# Mutations in a minibinder against a putative pterin-4-alpha-carbinolamine dehydratase

The target was a putative bacterial pterin-4-alpha-carbinolamine dehydratase.

Target sequence: MELISFHNIQNFLIELPGWKFENKCLVKEFKFNDYMAGITFVNRLAEQAEGENHHPDLEIGWCRVLVSCTSHDLGGVTDKDVMLAKIAEELF

Starting binder sequence: GAEEVLERFEEFFREVERGDLEASPEAIFEFLSEAQFMAVFGGAPIEFLDRYVALQYRLRKAAERGASVERLLELAREIEELVREEVEEERRR

Predicted structure:
């Protein structure tokens, strides 16, 4: 698995509304109508991540979840990170 | 869509059968990740993706427990069957 170039990341971002590439991470804050909807989203995303053996960083606030995808071992965004971001969109 | 993913599975197994690809646990994992990426960006429904990762997890746990490559390939065949089912579902839509 290799790092994705900045140009190719921008192409993927076209399909990922609201996602940003910041500090070598794909990042999006998801907002929810109630707190438990956010927790359910986190649990669903975590199951996908565990199956893939590739995990995002998650920050859980009041009816908000910040998802950060990066490959820490490579110091940047890979195909697995882009895939997680897309899955998060499908779950939301 | 799912037809492209299925074709990739068929190609993978042909490569293994011909000896063009040495099937190691790592090679199987990398292939499954590639096929998964194709499914995700090919618009596979979340229900399919849930089943995909569940089998993917079972395969990884079997490898950690020392399962033979032959057993891992059998599990990969189960994922191929899941993809075949999705091809049929897409055709009915």
């Amino acid at each position: 698995m290799e790092l994705i170039s900045f140009h190719n990341i921008q192409n993927f971002l076209i399909e990922l509304p609201g996602w940003k590439f910041e500090n070598k991470c794909l990042v999006k804050e998801f907002k929810f109508n109630d707190y438990m909807a956010g927790i359910t989203f986190v649990n669903r995303l975590a199951e996908q991540a565990e199956g893939e053996n590739h995990h995002p960083d998650l920050e859980i606030g009041w009816c908000r979840v910040l998802v950060s995808c990066t490959s820490h071992d490579l110091g940047g965004v890979t195909d697995k990170d882009v895939m997680l971001a897309k899955i998060a969109e499908e779950l939301f | 869509g799912a037809e492209e993913v299925l074709e990739r599975f068929e190609e993978f197994f042909r490569e293994v059968e011909r000896g063009d690809l040495e099937a190691s646990p790592e090679a199987i994992f990398e292939f499954l990740s590639e096929a998964q990426f194709m499914a995700v960006f090919g618009g596979a429904p979340i229900e399919f993706l849930d089943r995909y990762v569940a089998l993917q997890y079972r395969l990884r746990k079997a490898a950690e427990r020392g399962a033979s490559v032959e057993r891992l390939l059998e599990l990969a065949r189960e994922i191929e069957e899941l993809v075949r089912e999705e091809v049929e579902e897409e055709r009915r839509r």

All structures and outcomes described here were computed, and none was tested experimentally.

## F37->R and V53->L

The first design combined F37->R in the binder's helix 2 with V53->L in helix 3, and it ranked far lower than the starting sequence. F37 had rested against the target's F12, D79 and M83, and V53 against its Q48. The variant could not be placed reliably on the target. A charge beside nonpolar side chains was a plausible cause, although either mutation could have contributed.

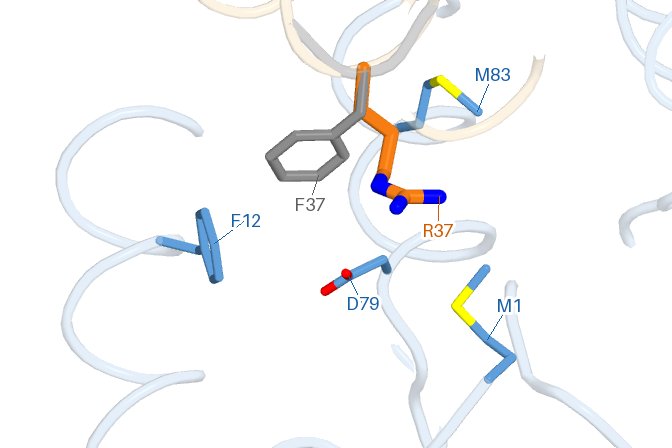
F37->R overlaid on the earlier pose, with the old side chain gray, the new one orange, and target residues M1, F12, D79 and M83 blue. In every panel, a dashed line is a polar contact in that particular model; the discussion ignores those that don't recur across predictions.

## V40->I

With V40->I alone in helix 2 of the starting binder, computed binding went down sharply. Valine had nestled among the target's M83, K86 and I87, whereas isoleucine yielded no dependable complex. Both residues are nonpolar and beta-branched, so the site probably lacked room for an extra carbon.

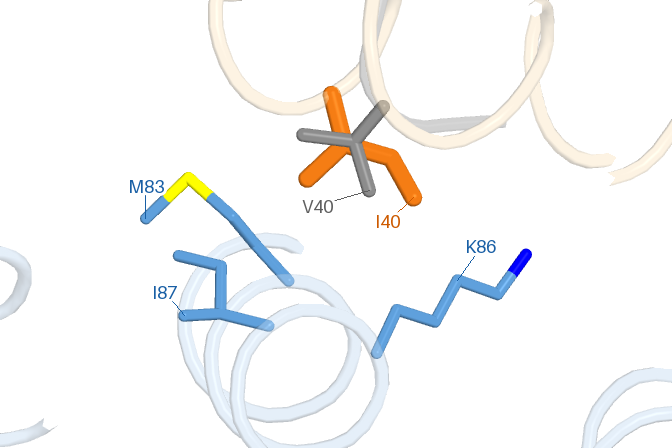
V40->I beside target residues M83, K86 and I87.

## F41->M and V53->G

Pairing F41->M in helix 2 with V53->G also ranked far below the start. The F41 ring had lain against the target's F12, V82 and K86, and the variant's position was uncertain. Flexible methionine may have replaced the flat ring poorly, while glycine removed the side chain that met target Q48 and may have loosened helix 3.

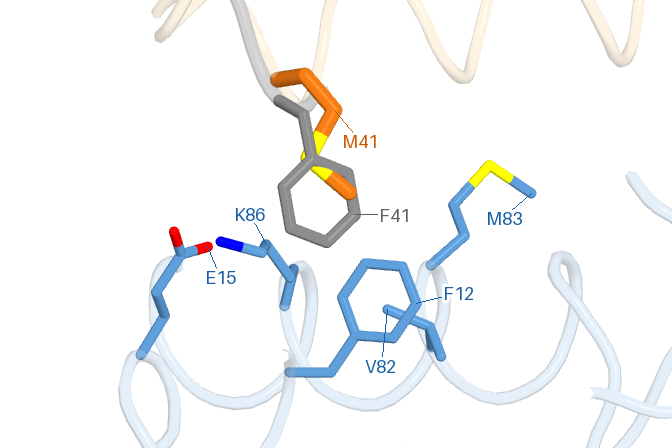
F41->M among target residues F12, E15, V82, M83 and K86.

## F41->L and Y57->F

Computed binding fell steeply with F41->L and Y57->F, leaving the starting sequence as the best design so far. No trustworthy arrangement emerged. Leucine removed the aromatic ring beside target F12, and phenylalanine removed the hydroxyl from a helix 3 residue that had leaned on target E50. Either loss could have mattered.

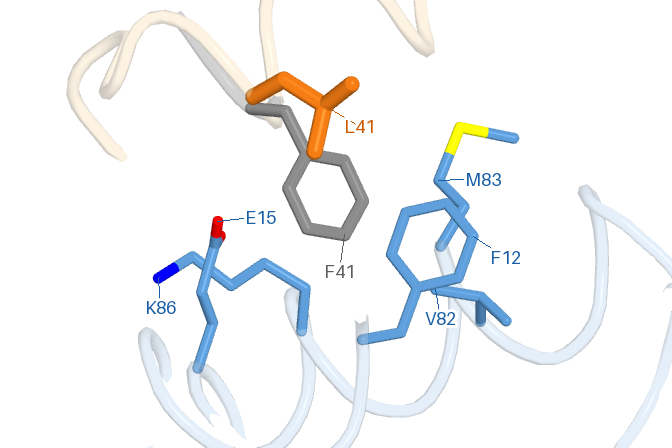
F41->L overlaid on the earlier pose, near target residues F12, E15, V82, M83 and K86.

## Q36->R and I46->L

The design carrying Q36->R in helix 2 and I46->L in helix 3 ranked higher and became the best design so far. Q36 had simply touched the target's E52 and M83. Arginine kept the M83 contact, formed a salt bridge with E52 and hydrogen-bonded to target Q48. L46 retained isoleucine's contact with target L91 and also reached E90, while the binder's S33 and Q56 gained hydrogen bonds to target E52. A positive charge and new polar partners around this glutamate offered a likely explanation, though the two mutations were not tested separately.

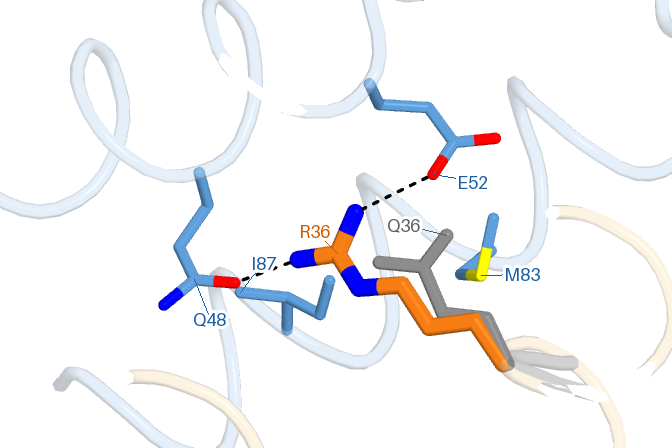
Q36->R with target residues Q48, E52, M83 and I87.

## L49->H and R60->H

Adding L49->H and R60->H in helix 3 left computed binding essentially unchanged, and neither was kept. L49 had only grazed target Q48, whereas H49 lay against target I87. H60 still touched the target's N53 but lost arginine's salt bridge to E50 and its hydrogen bond to the E50 backbone. Contact with target G51 passed from the binder's Y57 to Q56. Gains may have offset losses, or the bonds to E50 may have counted for little.

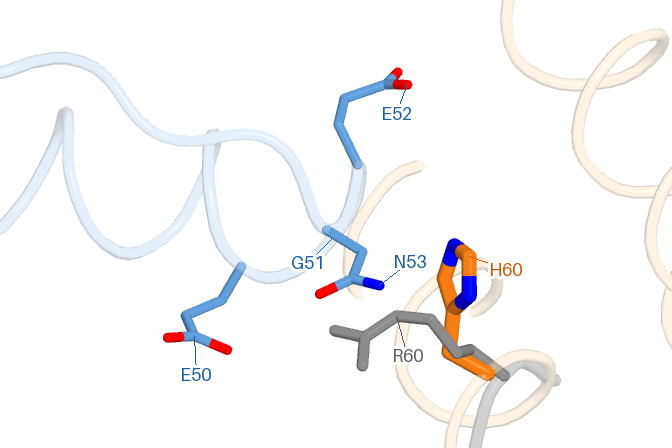
R60->H beside target residues E50, G51, E52 and N53.

## R36->K and F41->H

Together, R36->K and F41->H ranked lower than the best design so far. Lysine preserved arginine's interactions with the target's Q48, E52 and M83. Histidine, however, only brushed the target's E15 and K86, where phenylalanine had covered both, along with F12 and V82. Elsewhere, target Q48 gained a backbone hydrogen bond with binder L49 and lost its bond to D50, and binder Y57 left target G51. The contacts pointed to the smaller, more polar ring as the likelier cause.

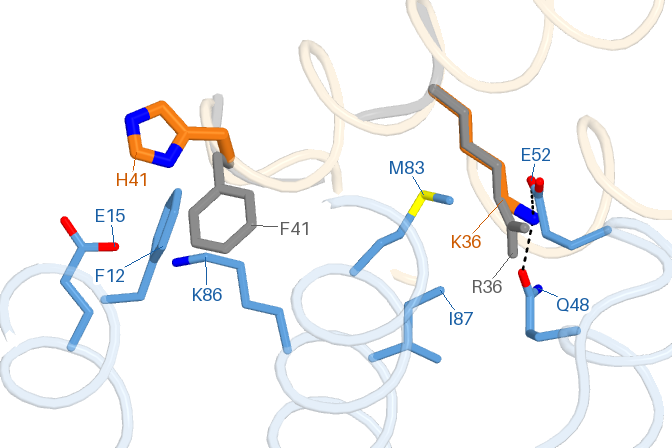
R36->K and F41->H with target residues F12, E15, Q48, E52, M83, K86 and I87.

## V40->A and Y57->R

The mutations V40->A and Y57->R sent computed binding far down. With no reliable complex, only the old contacts offered clues. Alanine may have left a gap against the target's M83, K86 and I87. Arginine, despite a charge complementary to target E50, may have been a poor substitute for the ring lying over E50 and G51.

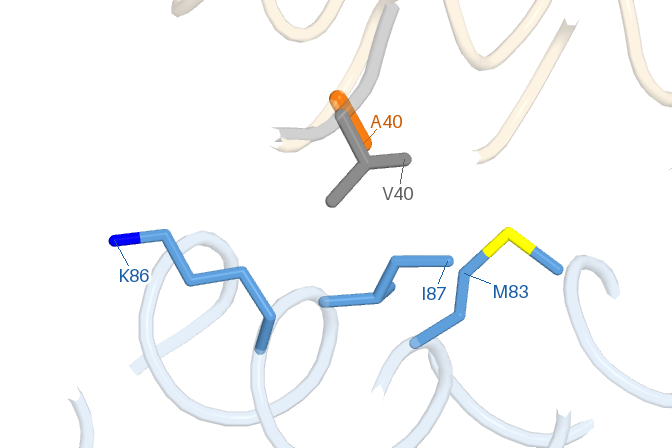
V40->A overlaid on the earlier pose, facing target residues M83, K86 and I87.

## L49->V

On its own, L49->V ranked far lower than the best design so far. Leucine had made only glancing contact with target Q48, and the variant had no credible placement, so the contacts did not explain the result. Valine, unlike leucine or histidine, branches at the beta carbon and may have disturbed helix 3.

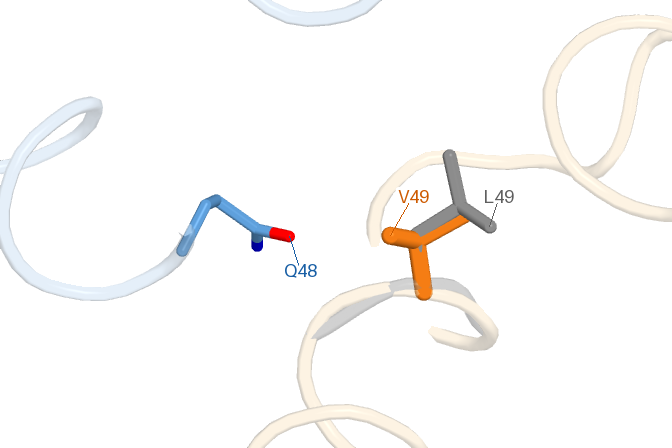
L49->V overlaid on the earlier pose, near target residue Q48.

## S33->D and R36->V

Computed binding dropped heavily when helix 2 received S33->D and R36->V. Both original residues had bonded to target E52, serine through a hydrogen bond and arginine through a salt bridge. The new contacts were uncertain, but removing a positive charge and adding a negative one probably made this surface repel the glutamate.

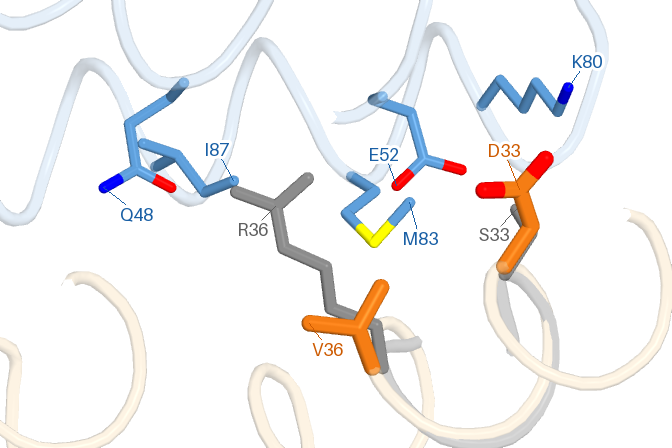
S33->D and R36->V overlaid on the earlier pose, with target residues Q48, E52, K80, M83 and I87.

## F41->L and D50->Q

A design with F41->L and D50->Q ranked much lower. D50, in helix 3, had formed a salt bridge with the target's R44 and a hydrogen bond with its Q48, and neutral glutamine could not supply that charge pairing. As before with leucine at binder position 41, no convincing complex was predicted, but a second mutation again obscured the cause.

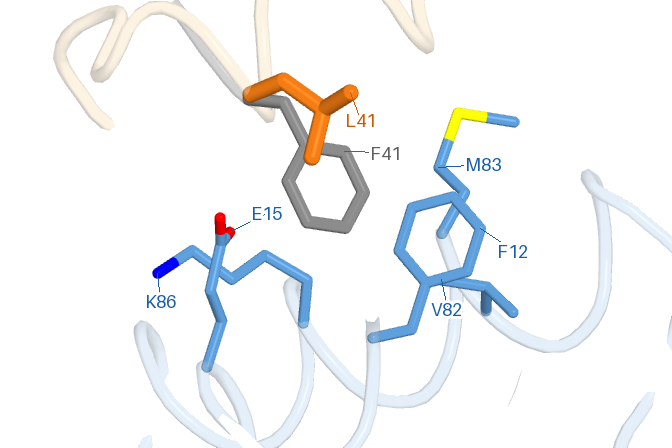
F41->L superimposed on the earlier pose, beside target residues F12, E15, V82, M83 and K86.

## L46->V and R60->L

Introducing L46->V and R60->L brought a large fall in computed binding. The binder's position was unresolved. The shorter valine may not have reached the target's E90 and L91, and leucine could not reproduce arginine's bonds to target E50. Since the H60 design had lost those bonds without a net penalty, their absence alone seemed an incomplete explanation.

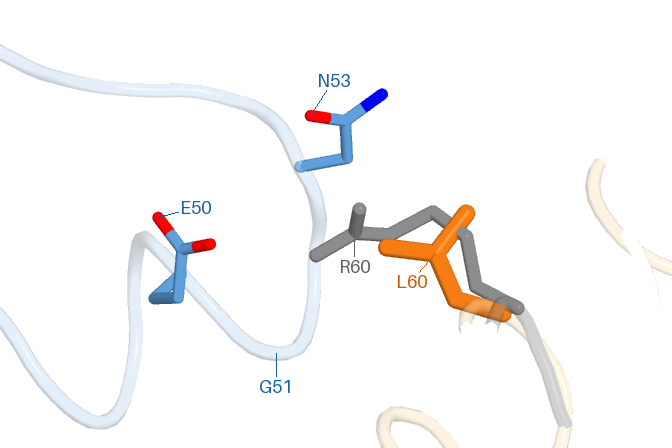
R60->L overlaid on the earlier pose, near target residues E50, G51 and N53.

## F37->R

Tested alone, F37->R ranked far below the best design so far. Arginine still lay against the target's D79 and M83 and reached K80, but it lost F12 and formed no salt bridge with D79. The binder's R36 also lost contact with target M83. This patch appeared to favor a nonpolar ring despite the nearby acid, and the mutation could have sufficed to explain the first design's fall.

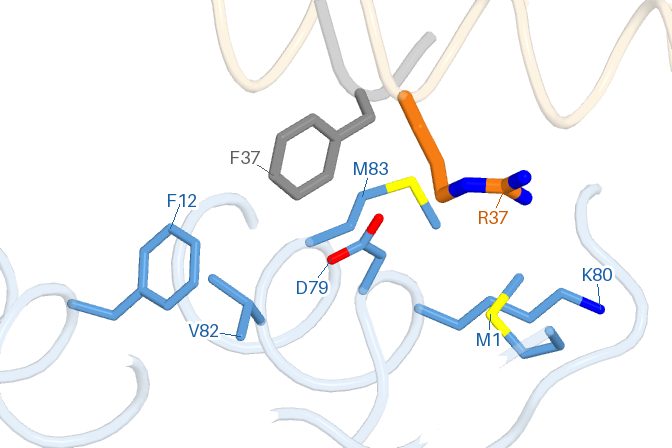
F37->R among target residues M1, F12, D79, K80, V82 and M83.

## V53->A

Computed binding went up with V53->A, which joined R36 and L46 in the best design so far. Valine had touched the target's Q48 and G51, while alanine touched only Q48. The binder's R36 gained a hydrogen bond to the Q48 backbone and added packing against target E52, and Q56 replaced Y57 against G51. A small, helix-favoring residue may have let its neighbors settle more closely onto the target.

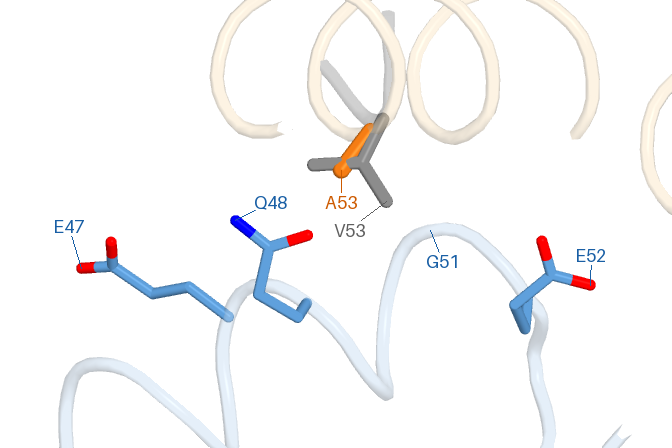
V53->A facing target residues E47, Q48, G51 and E52.

## A53->T and Q56->F

The helix 3 pair A53->T and Q56->F ranked far lower, with no well-defined complex. Threonine restored a branched side chain beside target Q48, where alanine had outperformed valine. Phenylalanine could not make glutamine's hydrogen bond to target E52 and added bulk near G51. Crowding and the lost bond were both plausible causes.

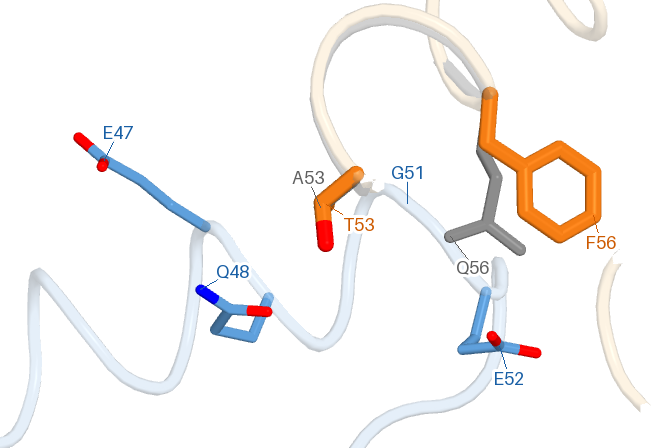
A53->T and Q56->F overlaid on the earlier pose, with target residues E47, Q48, G51 and E52.

## E11->R and S33->D

With E11->R in helix 1 and S33->D, computed binding went down a long way. The variant could not be positioned with confidence. E11 had made no consistent contact with the target, so suspicion fell on aspartate replacing the serine bonded to target E52. An effect of R11 on the binder's own fold could not be excluded.

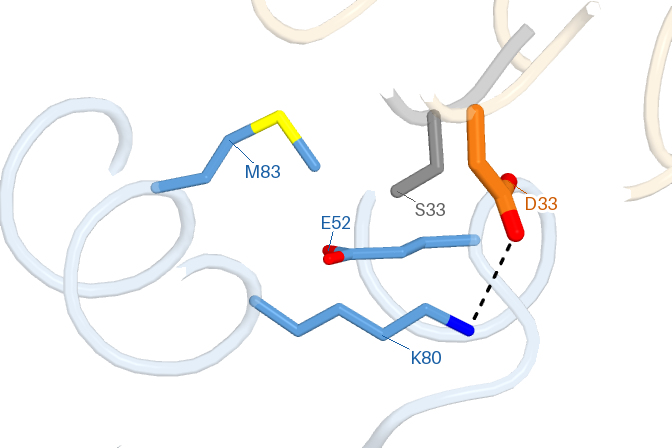
S33->D near target residues E52, K80 and M83.

## R36->V and R60->K

Combining R36->V with R60->K gave a design that ranked far lower and had no dependable placement. Lysine retained the charge that had paired with target E50, whereas valine offered neither arginine's salt bridge to target E52 nor its hydrogen bonds to Q48. Binder position 36 was therefore the likelier source of the loss, although V36 was never tested alone.

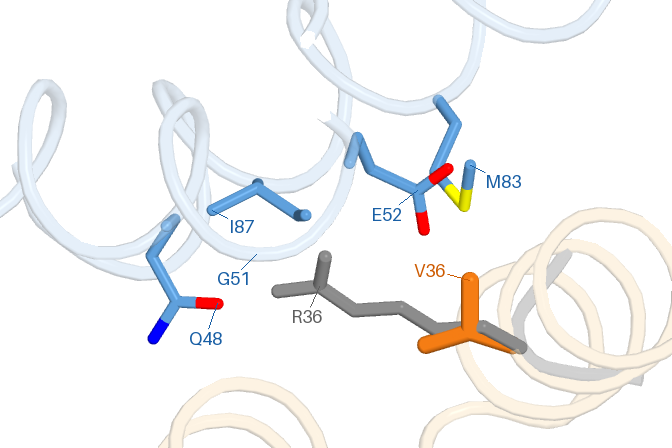
R36->V overlaid on the earlier pose, with target residues Q48, G51, E52, M83 and I87.

## F29->Y and R36->K

The helix 2 mutations F29->Y and R36->K raised computed binding, and both were kept. Neither residue at position 29 touched the target consistently. Lysine maintained the hydrogen bond to target Q48, the salt bridge with E52 and the contact with M83, but gave up arginine's bond to the Q48 backbone and its packing against E52. The binder's L49 gained a backbone hydrogen bond with Q48, as in the earlier K36 design. These contacts did not establish which mutation produced the gain.

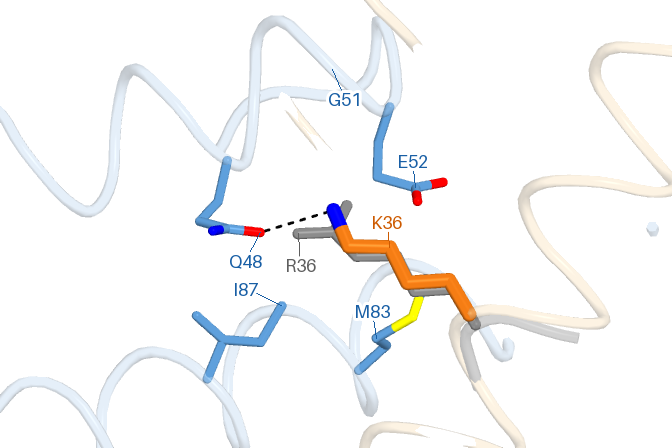
R36->K beside target residues Q48, G51, E52, M83 and I87.

## The resulting binder and the target's preferences

The best design overall carried F29->Y, Q36->K, I46->L and V53->A. It ranked far higher than the start, and its interface was predicted with confidence.

Final binder sequence: GAEEVLERFEEFFREVERGDLEASPEAIYEFLSEAKFMAVFGGAPLEFLDRYAALQYRLRKAAERGASVERLLELAREIEELVREEVEEERRR

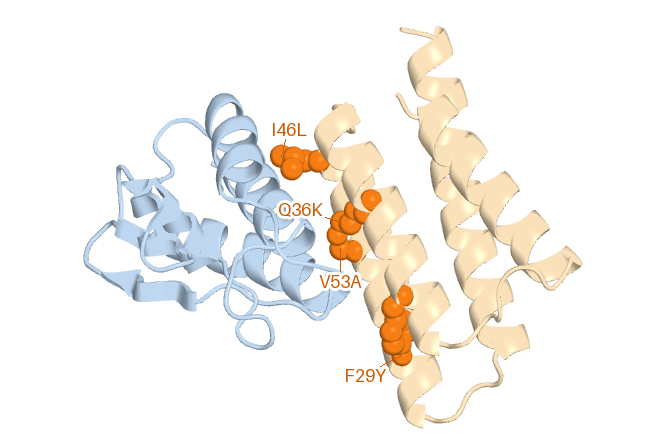
The whole final complex, with the target pale blue, the binder pale orange, and side chains that differ from the start as orange spheres.

The predictions favored a nonpolar face on binder helix 2, with phenylalanines at 37 and 41 against the patch formed by the target's F12, V82, M83 and K86, and valine at 40 against M83, K86 and I87. Beside it, they favored a long, positive side chain at binder position 36, lysine or arginine, to pair with target E52, supported by neutral hydrogen-bond donors at 33 and 56. On helix 3, alanine was preferred to valine at 53.

The best design also placed L46 against the target's E90 and L91 and Y57 against its E50. Binder E30, D50 and R60 formed salt bridges with target K80, R44 and E50, respectively, though the separate value of these contacts was not established.

The clearest choices to avoid, each tested alone, were arginine at binder position 37, isoleucine at 40 and valine at 49. On the weaker evidence of paired mutations, the predictions also disfavored aspartate at 33, valine at 36, replacement of F41, and added bulk at 53 and 56.